# Supplementary Note: Mutations at the interface between a nanobody and an abortive infection protein-like C-terminal domain

The target is the abortive infection protein-like C-terminal domain-containing protein from Micrococcales; residues are numbered sequentially along each chain as shown.

Target sequence: MGNRCVGVLEALSAHVYDPAVHCPPGATVPPVDRTDIRIGAYIDQRLPGKSNEELRGLTKKASALSHKMKHSPKADRTTTGITADAVILLANILRRLEDG

Starting nanobody (the first template): QVQLVESGGGLVQAGGSLRLSCAASGRTDSIRLMGWFRQAPGKEREFVAAINWRSGYTYYADSVKGRFTISRDNAKNTVYLQMNSLKPEDTAVYYCAALLGPRPGRSNSEYYDYWGQGTQVTVSS

The predicted pose of the binder on its target:
């Protein structure tokens, strides 16, 4: 479960994150395993303004939970299951933003 | 519609420290990233440090890593640049810059939308 979530998060991050857009010129690009930072930057750019506050917040929290769990392998079954669902939700949200 | 005001510059001896501040005002709700640049006489403006406004993630130029620390105070809409172990090569005008949220169809080649007036930092040997 954990390795599959890591692979999915990194694939989602690589798909939406563009260093030319999301990384300041002259700076080192955030590491590929900081998917929370990479996806968060995309979300901030794609979902601007107060009208998107709830959706942006939901998406960023799903990303943050998923990132936190890949570094906390001793979580109980309930938390692990909810985190897997959060990864799926994140993937679906990002797919819909891309199609829109 | 965003105003950036730098403060904290001055003259300091090599090895010393200074703390720069950049207060943002106006329509700050769309700020994505705040950063510091510097420009020495006869040189191009160069990136120093930046902080992601919402996440707090920090970026640094290699020349300042380990010596400079960028931080933020969201309650005051202010970013700080703590500069330690200053060298004469750090002498420059330091500018604060802000990147706001995107507009539909806008090219991402236009990175920073607002700039401060600059504050002089002079490091004597």
């Amino acid at each position: 479960m954990g390795n599959r979530c890591v692979g999915v998060l990194e694939a989602l991050s690589a798909h939406v994150y563009d260093p030319a857009v999301h990384c300041p010129p002259g700076a080192t690009v955030p590491p590929v395993d900081r998917t929370d930072i990479r996806i968060g930057a995309y979300i901030d750019q794609r979902l601007p303004g107060k009208s998107n506050e709830e959706l942006r917040g939901l998406t960023k929290k799903a990303s943050a939970l998923s990132h936190k769990m890949k570094h906390s392998p001793k979580a109980d079954r309930t938390t692990t299951g909810i985190t897997a669902d959060a990864v799926i939700l994140l993937a679906n949200i990002l797919r819909r933003l891309e199609d829109g | 519609q965003v105003q950036l005001v730098e403060s904290g510059g001055g003259l300091v001896q090599a090895g010393g420290s200074l703390r720069l501040s950049c207060a943002a005002s106006g329509r700050t709700d769309s700020i994505r990233l705040m950063g510091w640049f510097r420009q020495a006489p006869g040189k191009e403006r160069e990136f120093v440090a930046a902080i992601n406004w919402r996440s707090g993630y920090t970026y640094y130029a290699d020349s300042v890593k380990g010596r400079f620390t960028i931080s933020r105070d969201n309650a005051k809409n202010t970013v700080y640049l703590q500069m330690n172990s200053l060298k004469p090569e750090d002498t420059a005008v330091y500018y604060c810059a802000a990147l706001l949220g995107p507009r539909p169809g806008r090219s991402n080649s236009e990175y920073y939308d607002y700039w401060g007036q600059g504050t002089q930092v002079t490091v004597s040997s």

All structures and effects described here were computed, and none has been tested by experiment.

## The CDR1 edge and the CDR3 tip

Per the modelling, D29Q appeared to compromise binding. Binder Asp29, in CDR1, had only a marginal contact with target Lys50, and Gln29 made no steady contact with the target at all. The aspartate and the lysine carry opposite charges, so the neutral glutamine may have given up a weak attraction. The starting design remained the template.

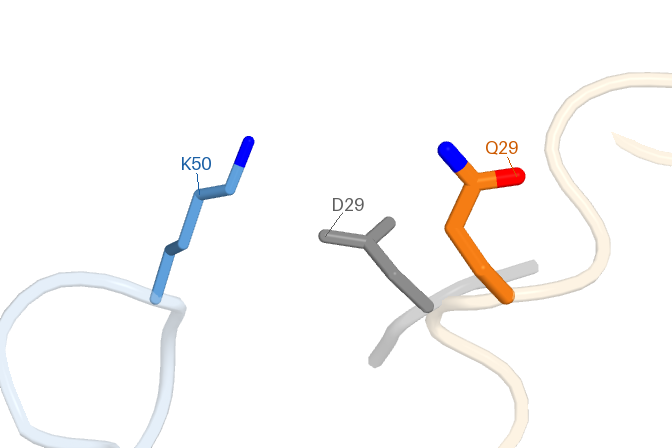
D29Q in CDR1, with target Lys50; the old side chain is gray, the new one orange and the target residue blue. Dashes in these pictures mark polar contacts in a single prediction; the text goes by what most predictions agree on, which may be fewer bonds.

In simulated complexes with the target, the R32H+N108L variant was predicted to bind more favorably than the template. In CDR1, Arg32 had packed against target Asp44 and Gln45; His32 packed against Ala41 and Asp44 and also formed a hydrogen bond with Asp44. In CDR3, Asn108 had made no steady contact, whereas Leu108 packed against target Pro25, a nonpolar pairing that plausibly helped. Binder Pro102, itself unchanged, gained contacts with target Val21, His22 and Ala41. The two mutations were made together, so their separate contributions are unknown. This design became the template.

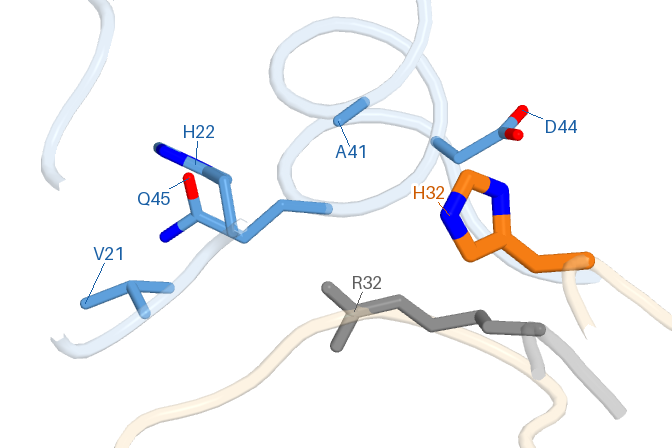
R32H in CDR1, with target Val21, His22, Ala41, Asp44 and Gln45.

## CDR2 and CDR3 against the helices and the proline loop

The S55M variant engaged the target far less strongly than the template did, according to the predictions. Binder Ser55, in CDR2, had sat at the margin of target Ile37. Met55 packed against Gly40, Asp44, Arg56 and Lys60, and its backbone hydrogen-bonded to Lys60. The binder also shifted on the target. Asn52 gained a hydrogen bond to Asp44, and Tyr57 now packed against Asp36 and Gly40, but Tyr57 lost Pro30 and Arg34, and His32 lost Ala41. The larger side chain probably could not be accommodated without disturbing these neighbors. The template was unchanged.

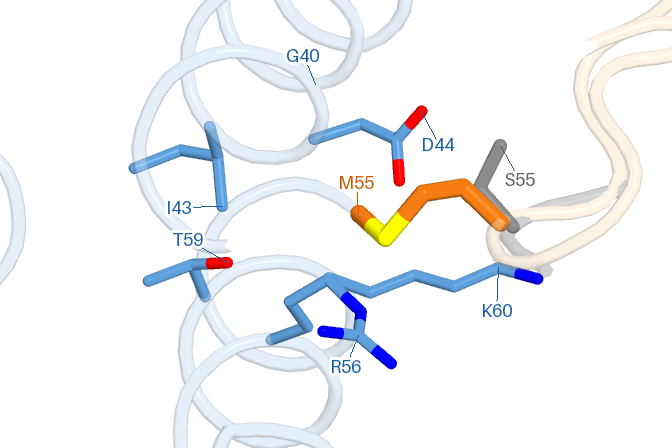
S55M in CDR2, with target Gly40, Ile43, Asp44, Arg56, Thr59 and Lys60.

Effect on affinity, Y112W: predicted to be strongly detrimental. Tyr112, in CDR3, had lain at the edge of target Pro24, and Trp112 packed against that proline more fully. The binding pose shifted, however. Phe47 gained Pro24 and Pro25, and Asn52 gained a hydrogen bond to Asp44, while the hydrogen bond from His32 to Asp44 was lost, along with the contacts of Tyr57 with Arg34 and of Pro102 with His22. The bulk of tryptophan may have forced this rearrangement. The mutation was not carried forward.

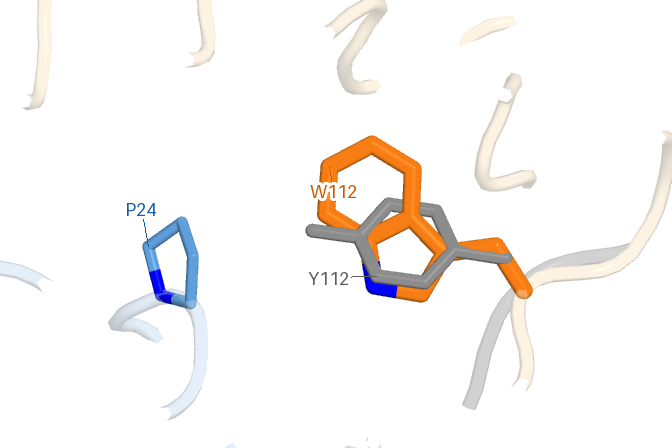
Y112W in CDR3, with target Pro24.

For the Y57F+P102G variant, predicted affinity for the target fell far below that of the template. Tyr57, in CDR2, had packed against target Pro30, Arg34 and Ile37; Phe57 kept only Ile37. Pro102, in CDR3, had packed against Val21, His22, Ala41, Asp44 and Gln45; Gly102 retained only a backbone-to-backbone hydrogen bond with Gln45. The pose shifted, and binder Pro104 lost Val21. Glycine has no side chain with which to replace the proline's packing, a likely part of the loss, although the pair does not show how much each mutation contributed. The template stayed in place.

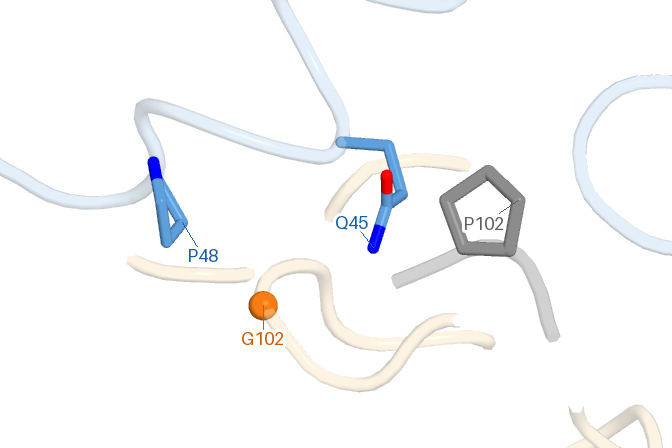
P102G in CDR3, with target Gln45 and Pro48.

With Y57W, the predicted affinity of the binder for the target dropped sharply. Tyr57 was again the residue replaced, with its packing against target Pro30, Arg34 and Ile37. The modelled complex was too uncertain to show where Trp57 would settle, so no contacts are available to explain the result. The template was kept.

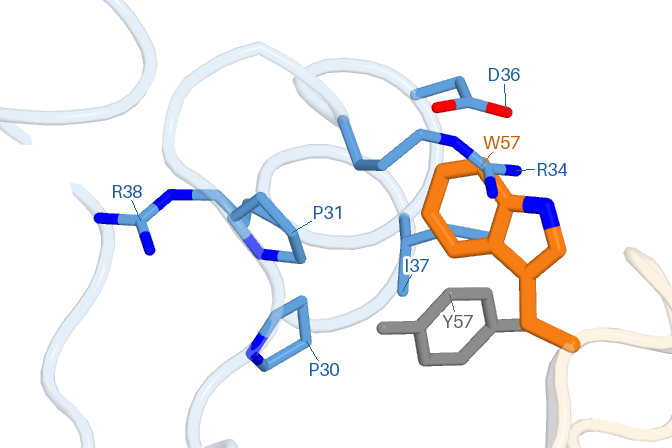
Y57W in CDR2, with target Pro30, Pro31, Arg34, Asp36, Ile37 and Arg38.

Per the modelling, P102L+P104A appeared to compromise binding. Of the five target residues that Pro102 had packed against, Leu102 kept only Gln45. Pro104, also in CDR3, had packed against target Val21, and Ala104 made no steady contact, perhaps because its side chain is smaller. The hydrogen bond between His32 and Asp44 was lost as well. The effects of the two mutations cannot be separated, and neither was carried forward.

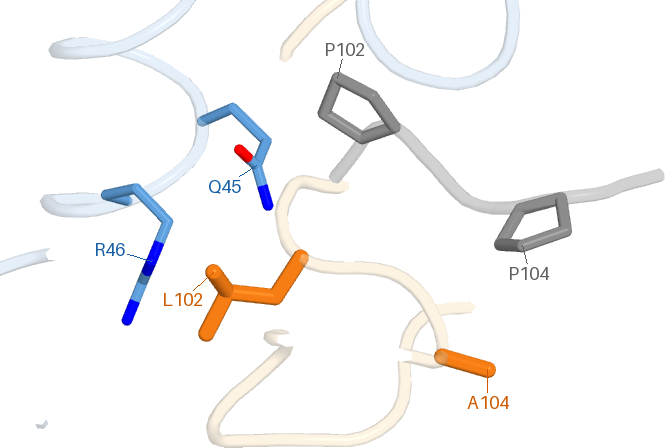
P102L+P104A in CDR3, with target Gln45 and Arg46.

## CDR1 and CDR2 along the Pro24–Pro30 loop

In simulated complexes with the target, the L33K variant was predicted to bind less favorably than the template. Leu33, in CDR1, had packed against target Pro24. Lys33 instead formed a salt bridge with target Asp18, and the binder adopted a different pose. Lysine's charge suited Asp18 but was probably a poor match for the nonpolar surface of Pro24. The template was unchanged.

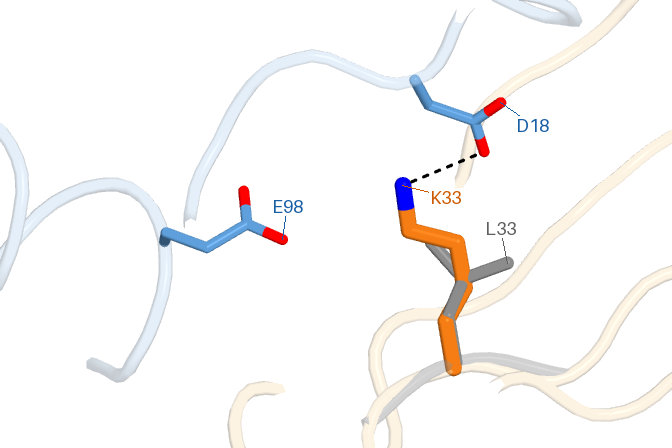
L33K in CDR1, with target Asp18 and Glu98.

The Y57W+P102V variant engaged the target far less strongly than the template did, again as a prediction. This time Trp57 could be placed: it packed against target Pro30 and Ile37 but not Arg34. Val102 was left with marginal contacts to Gln45 and Arg46, plausibly because it offered a different shape from the proline. The pose shifted. His32 gained Gln45 but lost its hydrogen bond to Asp44, Phe47 gained Pro24 and Pro25, and Pro104 lost Val21. Y57W alone had also been strongly unfavorable, but the share due to P102V remains unknown. The template was retained.

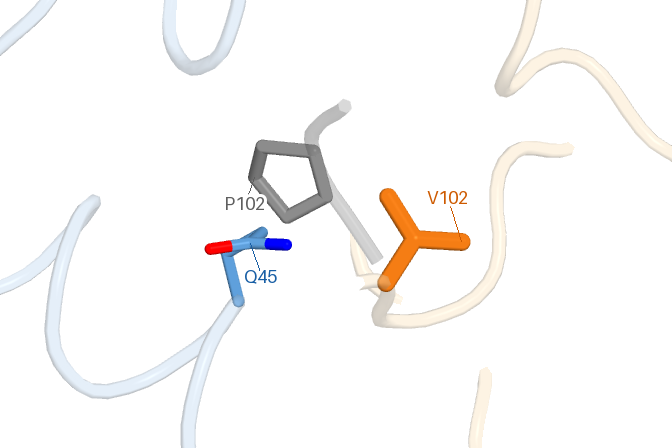
P102V in CDR3, with target Gln45.

Effect on affinity, Y59L+L108Y: predicted to be strongly detrimental. Tyr59, in CDR2, had packed against target Pro24, Ala27 and Pro30, and Leu108, in CDR3, against Pro25. Neither replacement could be placed reliably in the modelled complex, so the contacts offer no explanation, and the mutations cannot be judged separately. Neither was carried forward.

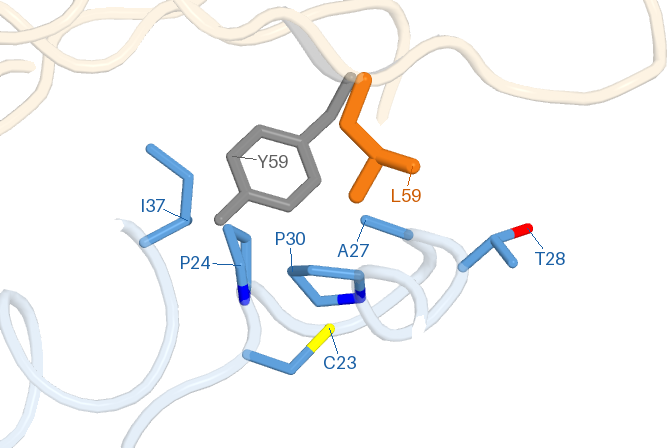
Y59L in CDR2, with target Cys23, Pro24, Ala27, Thr28, Pro30 and Ile37.

For the S55F variant, predicted affinity for the target fell far below that of the template. Where Ser55 had only a marginal contact with target Ile37, Phe55 packed against both Asp36 and Ile37, and binder Lys65 gained a hydrogen bond to Thr28. Nothing in these contacts accounts for the loss. Phenylalanine, like methionine before it, is much larger than serine, and size may be the common problem. The template stayed as it was.

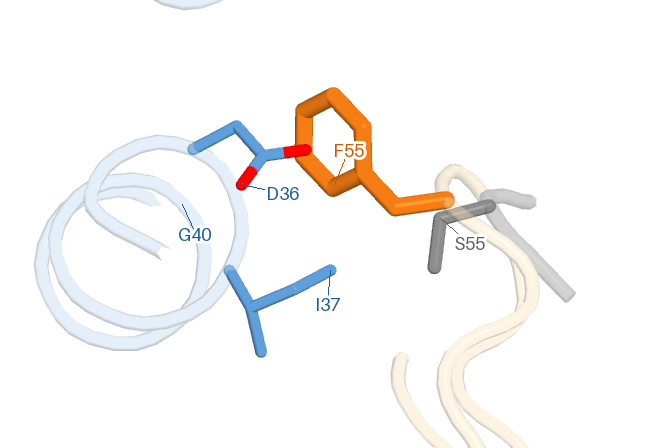
S55F in CDR2, with target Asp36, Ile37 and Gly40.

## CDR3 and its neighbors

With G101N, the predicted affinity of the binder for the target rose. Gly101, in CDR3, had only a marginal contact with target Asp44, and Asn101 made no steady contact. The changes lay elsewhere. His32 gained packing against Gln45 but lost its hydrogen bond to Asp44. Arg54, in CDR2, now packed against Asp44 and Arg56, while Tyr57 lost Arg34 and Pro102 lost His22. The opposite charges of Arg54 and Asp44 may have helped, though Arg56 carries the same charge as Arg54. G101N was carried forward, joining R32H+N108L in the template.

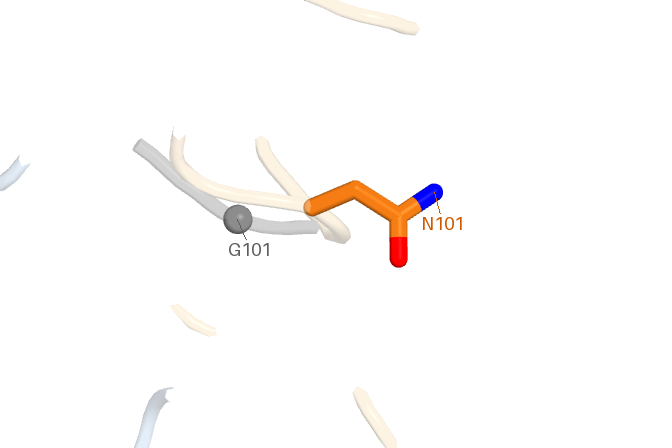
G101N in CDR3, where no target residue is close enough to be drawn.

Per the modelling, L33D+N52I appeared to compromise binding severely. Leu33 had packed against target Pro24, and Asp33 made only a marginal contact with it. Asn52, in CDR2, had been marginally placed near Ile37, and Ile52 had no steady contact. His32 also lost Gln45. A charged aspartate is probably ill suited to nonpolar Pro24, but the pair leaves the role of N52I open. The template was unchanged.

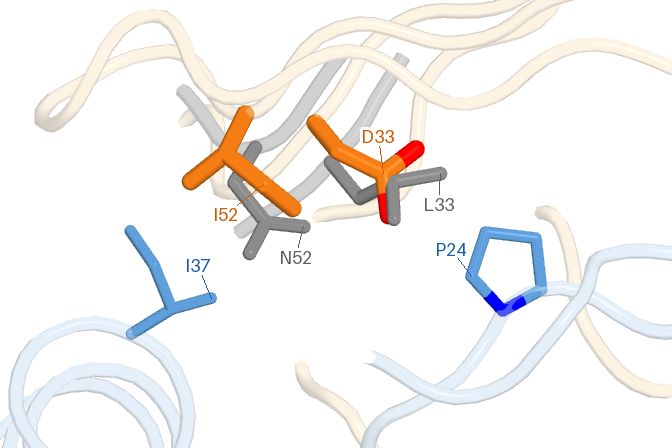
L33D+N52I in CDR1 and CDR2, with target Pro24 and Ile37.

In simulated complexes with the target, the A50V+Y111T variant was predicted to bind far less favorably than the template. Ala50, in CDR2, had sat at the margin of target Pro24. Tyr111, in CDR3, had packed against Pro24 and Pro25, and its side chain had hydrogen-bonded to the backbone of Val21. Neither new residue could be placed with confidence. Threonine is smaller and lacks an aromatic ring, so it may not have covered the two prolines, but the contribution of A50V is unknown. Neither mutation was kept.

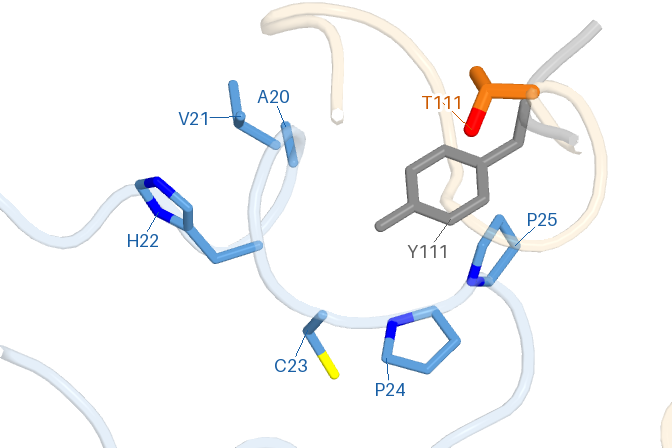
Y111T in CDR3, with target Ala20, Val21, His22, Cys23, Pro24 and Pro25.

The Y111L variant engaged the target far less strongly than the template did, by prediction. Leu111 still packed against target Pro25 but lost both Pro24 and the hydrogen bond to the backbone of Val21. Binder Phe47 gained a contact with Pro24. Leucine has no hydroxyl group with which to form the lost hydrogen bond, a likely reason for the decline. Tyr111 stayed in the template.

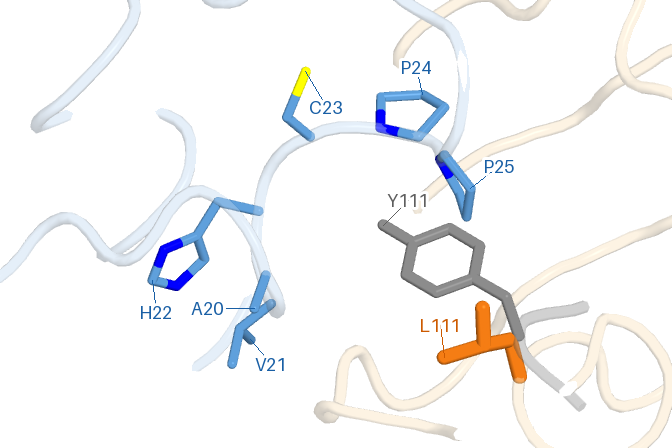
Y111L in CDR3, with target Ala20, Val21, His22, Cys23, Pro24 and Pro25.

Effect on affinity, P102I+Y111W: predicted to be strongly detrimental. Pro102 had packed against target Val21 and Gln45; Ile102 touched those two plus His22 and Ala41. Trp111 packed against Cys23, Pro24 and Pro25 but lacked tyrosine's hydrogen bond to the Val21 backbone, which may have mattered here as in Y111L. Elsewhere, His32 regained its hydrogen bond to Asp44 but lost Ala41 and Gln45, Tyr57 gained Arg34, Asp62 gained a hydrogen bond to Thr28, and Arg54 lost Asp44. The separate effects are unresolved, and the template was retained.

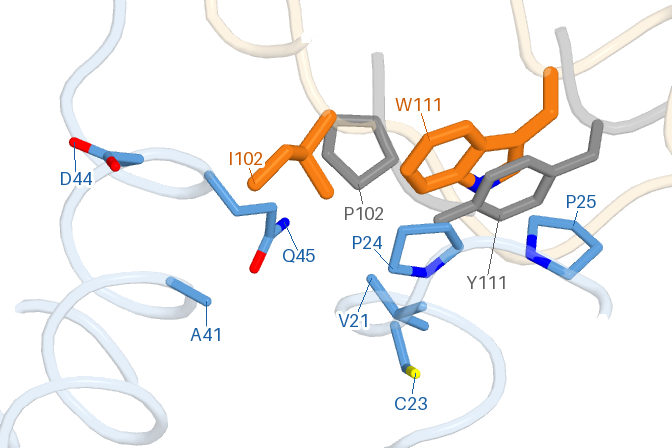
P102I+Y111W in CDR3, with target Val21, Cys23, Pro24, Pro25, Ala41, Asp44 and Gln45.

For the Y57F variant, predicted affinity for the target fell far below that of the template. Phe57 packed against target Pro30 and Ile37, just as Tyr57 had. The mutation removed only a hydroxyl group, for which no hydrogen bond to the target had been seen, so the contacts do not explain the size of the loss. Tyr57 was kept.

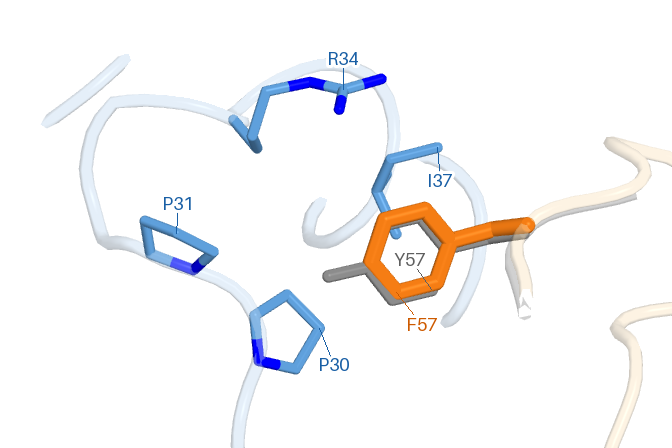
Y57F in CDR2, with target Pro30, Pro31, Arg34 and Ile37.

## The best design

The best design overall was the one completed by G101N. It carried R32H+G101N+N108L and was predicted to bind far better than the starting nanobody.

Final nanobody: QVQLVESGGGLVQAGGSLRLSCAASGRTDSIHLMGWFRQAPGKEREFVAAINWRSGYTYYADSVKGRFTISRDNAKNTVYLQMNSLKPEDTAVYYCAALLNPRPGRSLSEYYDYWGQGTQVTVSS

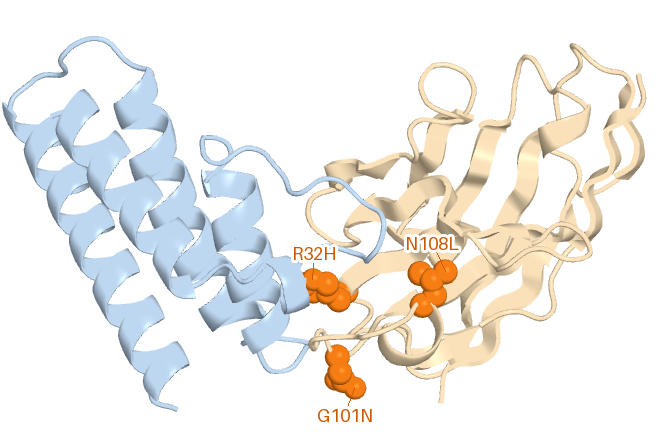
The whole final complex, with the target in pale blue, the binder in pale orange and the side chains that differ from the start as orange spheres.

## What this target wants from a binder

The predictions favored aromatic side chains over the target's Pro24–Pro30 loop. Tyr111 appeared to need both its ring and its hydroxyl: leucine alone was much worse, and tryptophan and threonine also failed, though each came with a second mutation. Tyr57 tolerated neither phenylalanine nor tryptophan, each tested alone. Tyr59 packed across the same loop, but its only replacement was paired with L108Y.

At position 33, facing Pro24, the predictions favored a nonpolar side chain. Lysine alone was worse, and aspartate was much worse alongside N52I. Near Val21 and Gln45, Pro102 outperformed glycine, leucine, valine and isoleucine, always in paired designs, so its own importance is likely rather than established. The same caution applies to Pro104.

Histidine at 32, near Ala41 and Asp44, and leucine at 108, near Pro25, were favorable together. Asparagine at 101 was favorable by itself, without any steady contact of its own.

The predictions advised against large side chains at position 55, tryptophan at 112, and loss of the negative charge at 29. They also showed that added contacts were not enough: S55M, S55F and Y112W all gained packing at the mutated position, yet were predicted to bind much more weakly.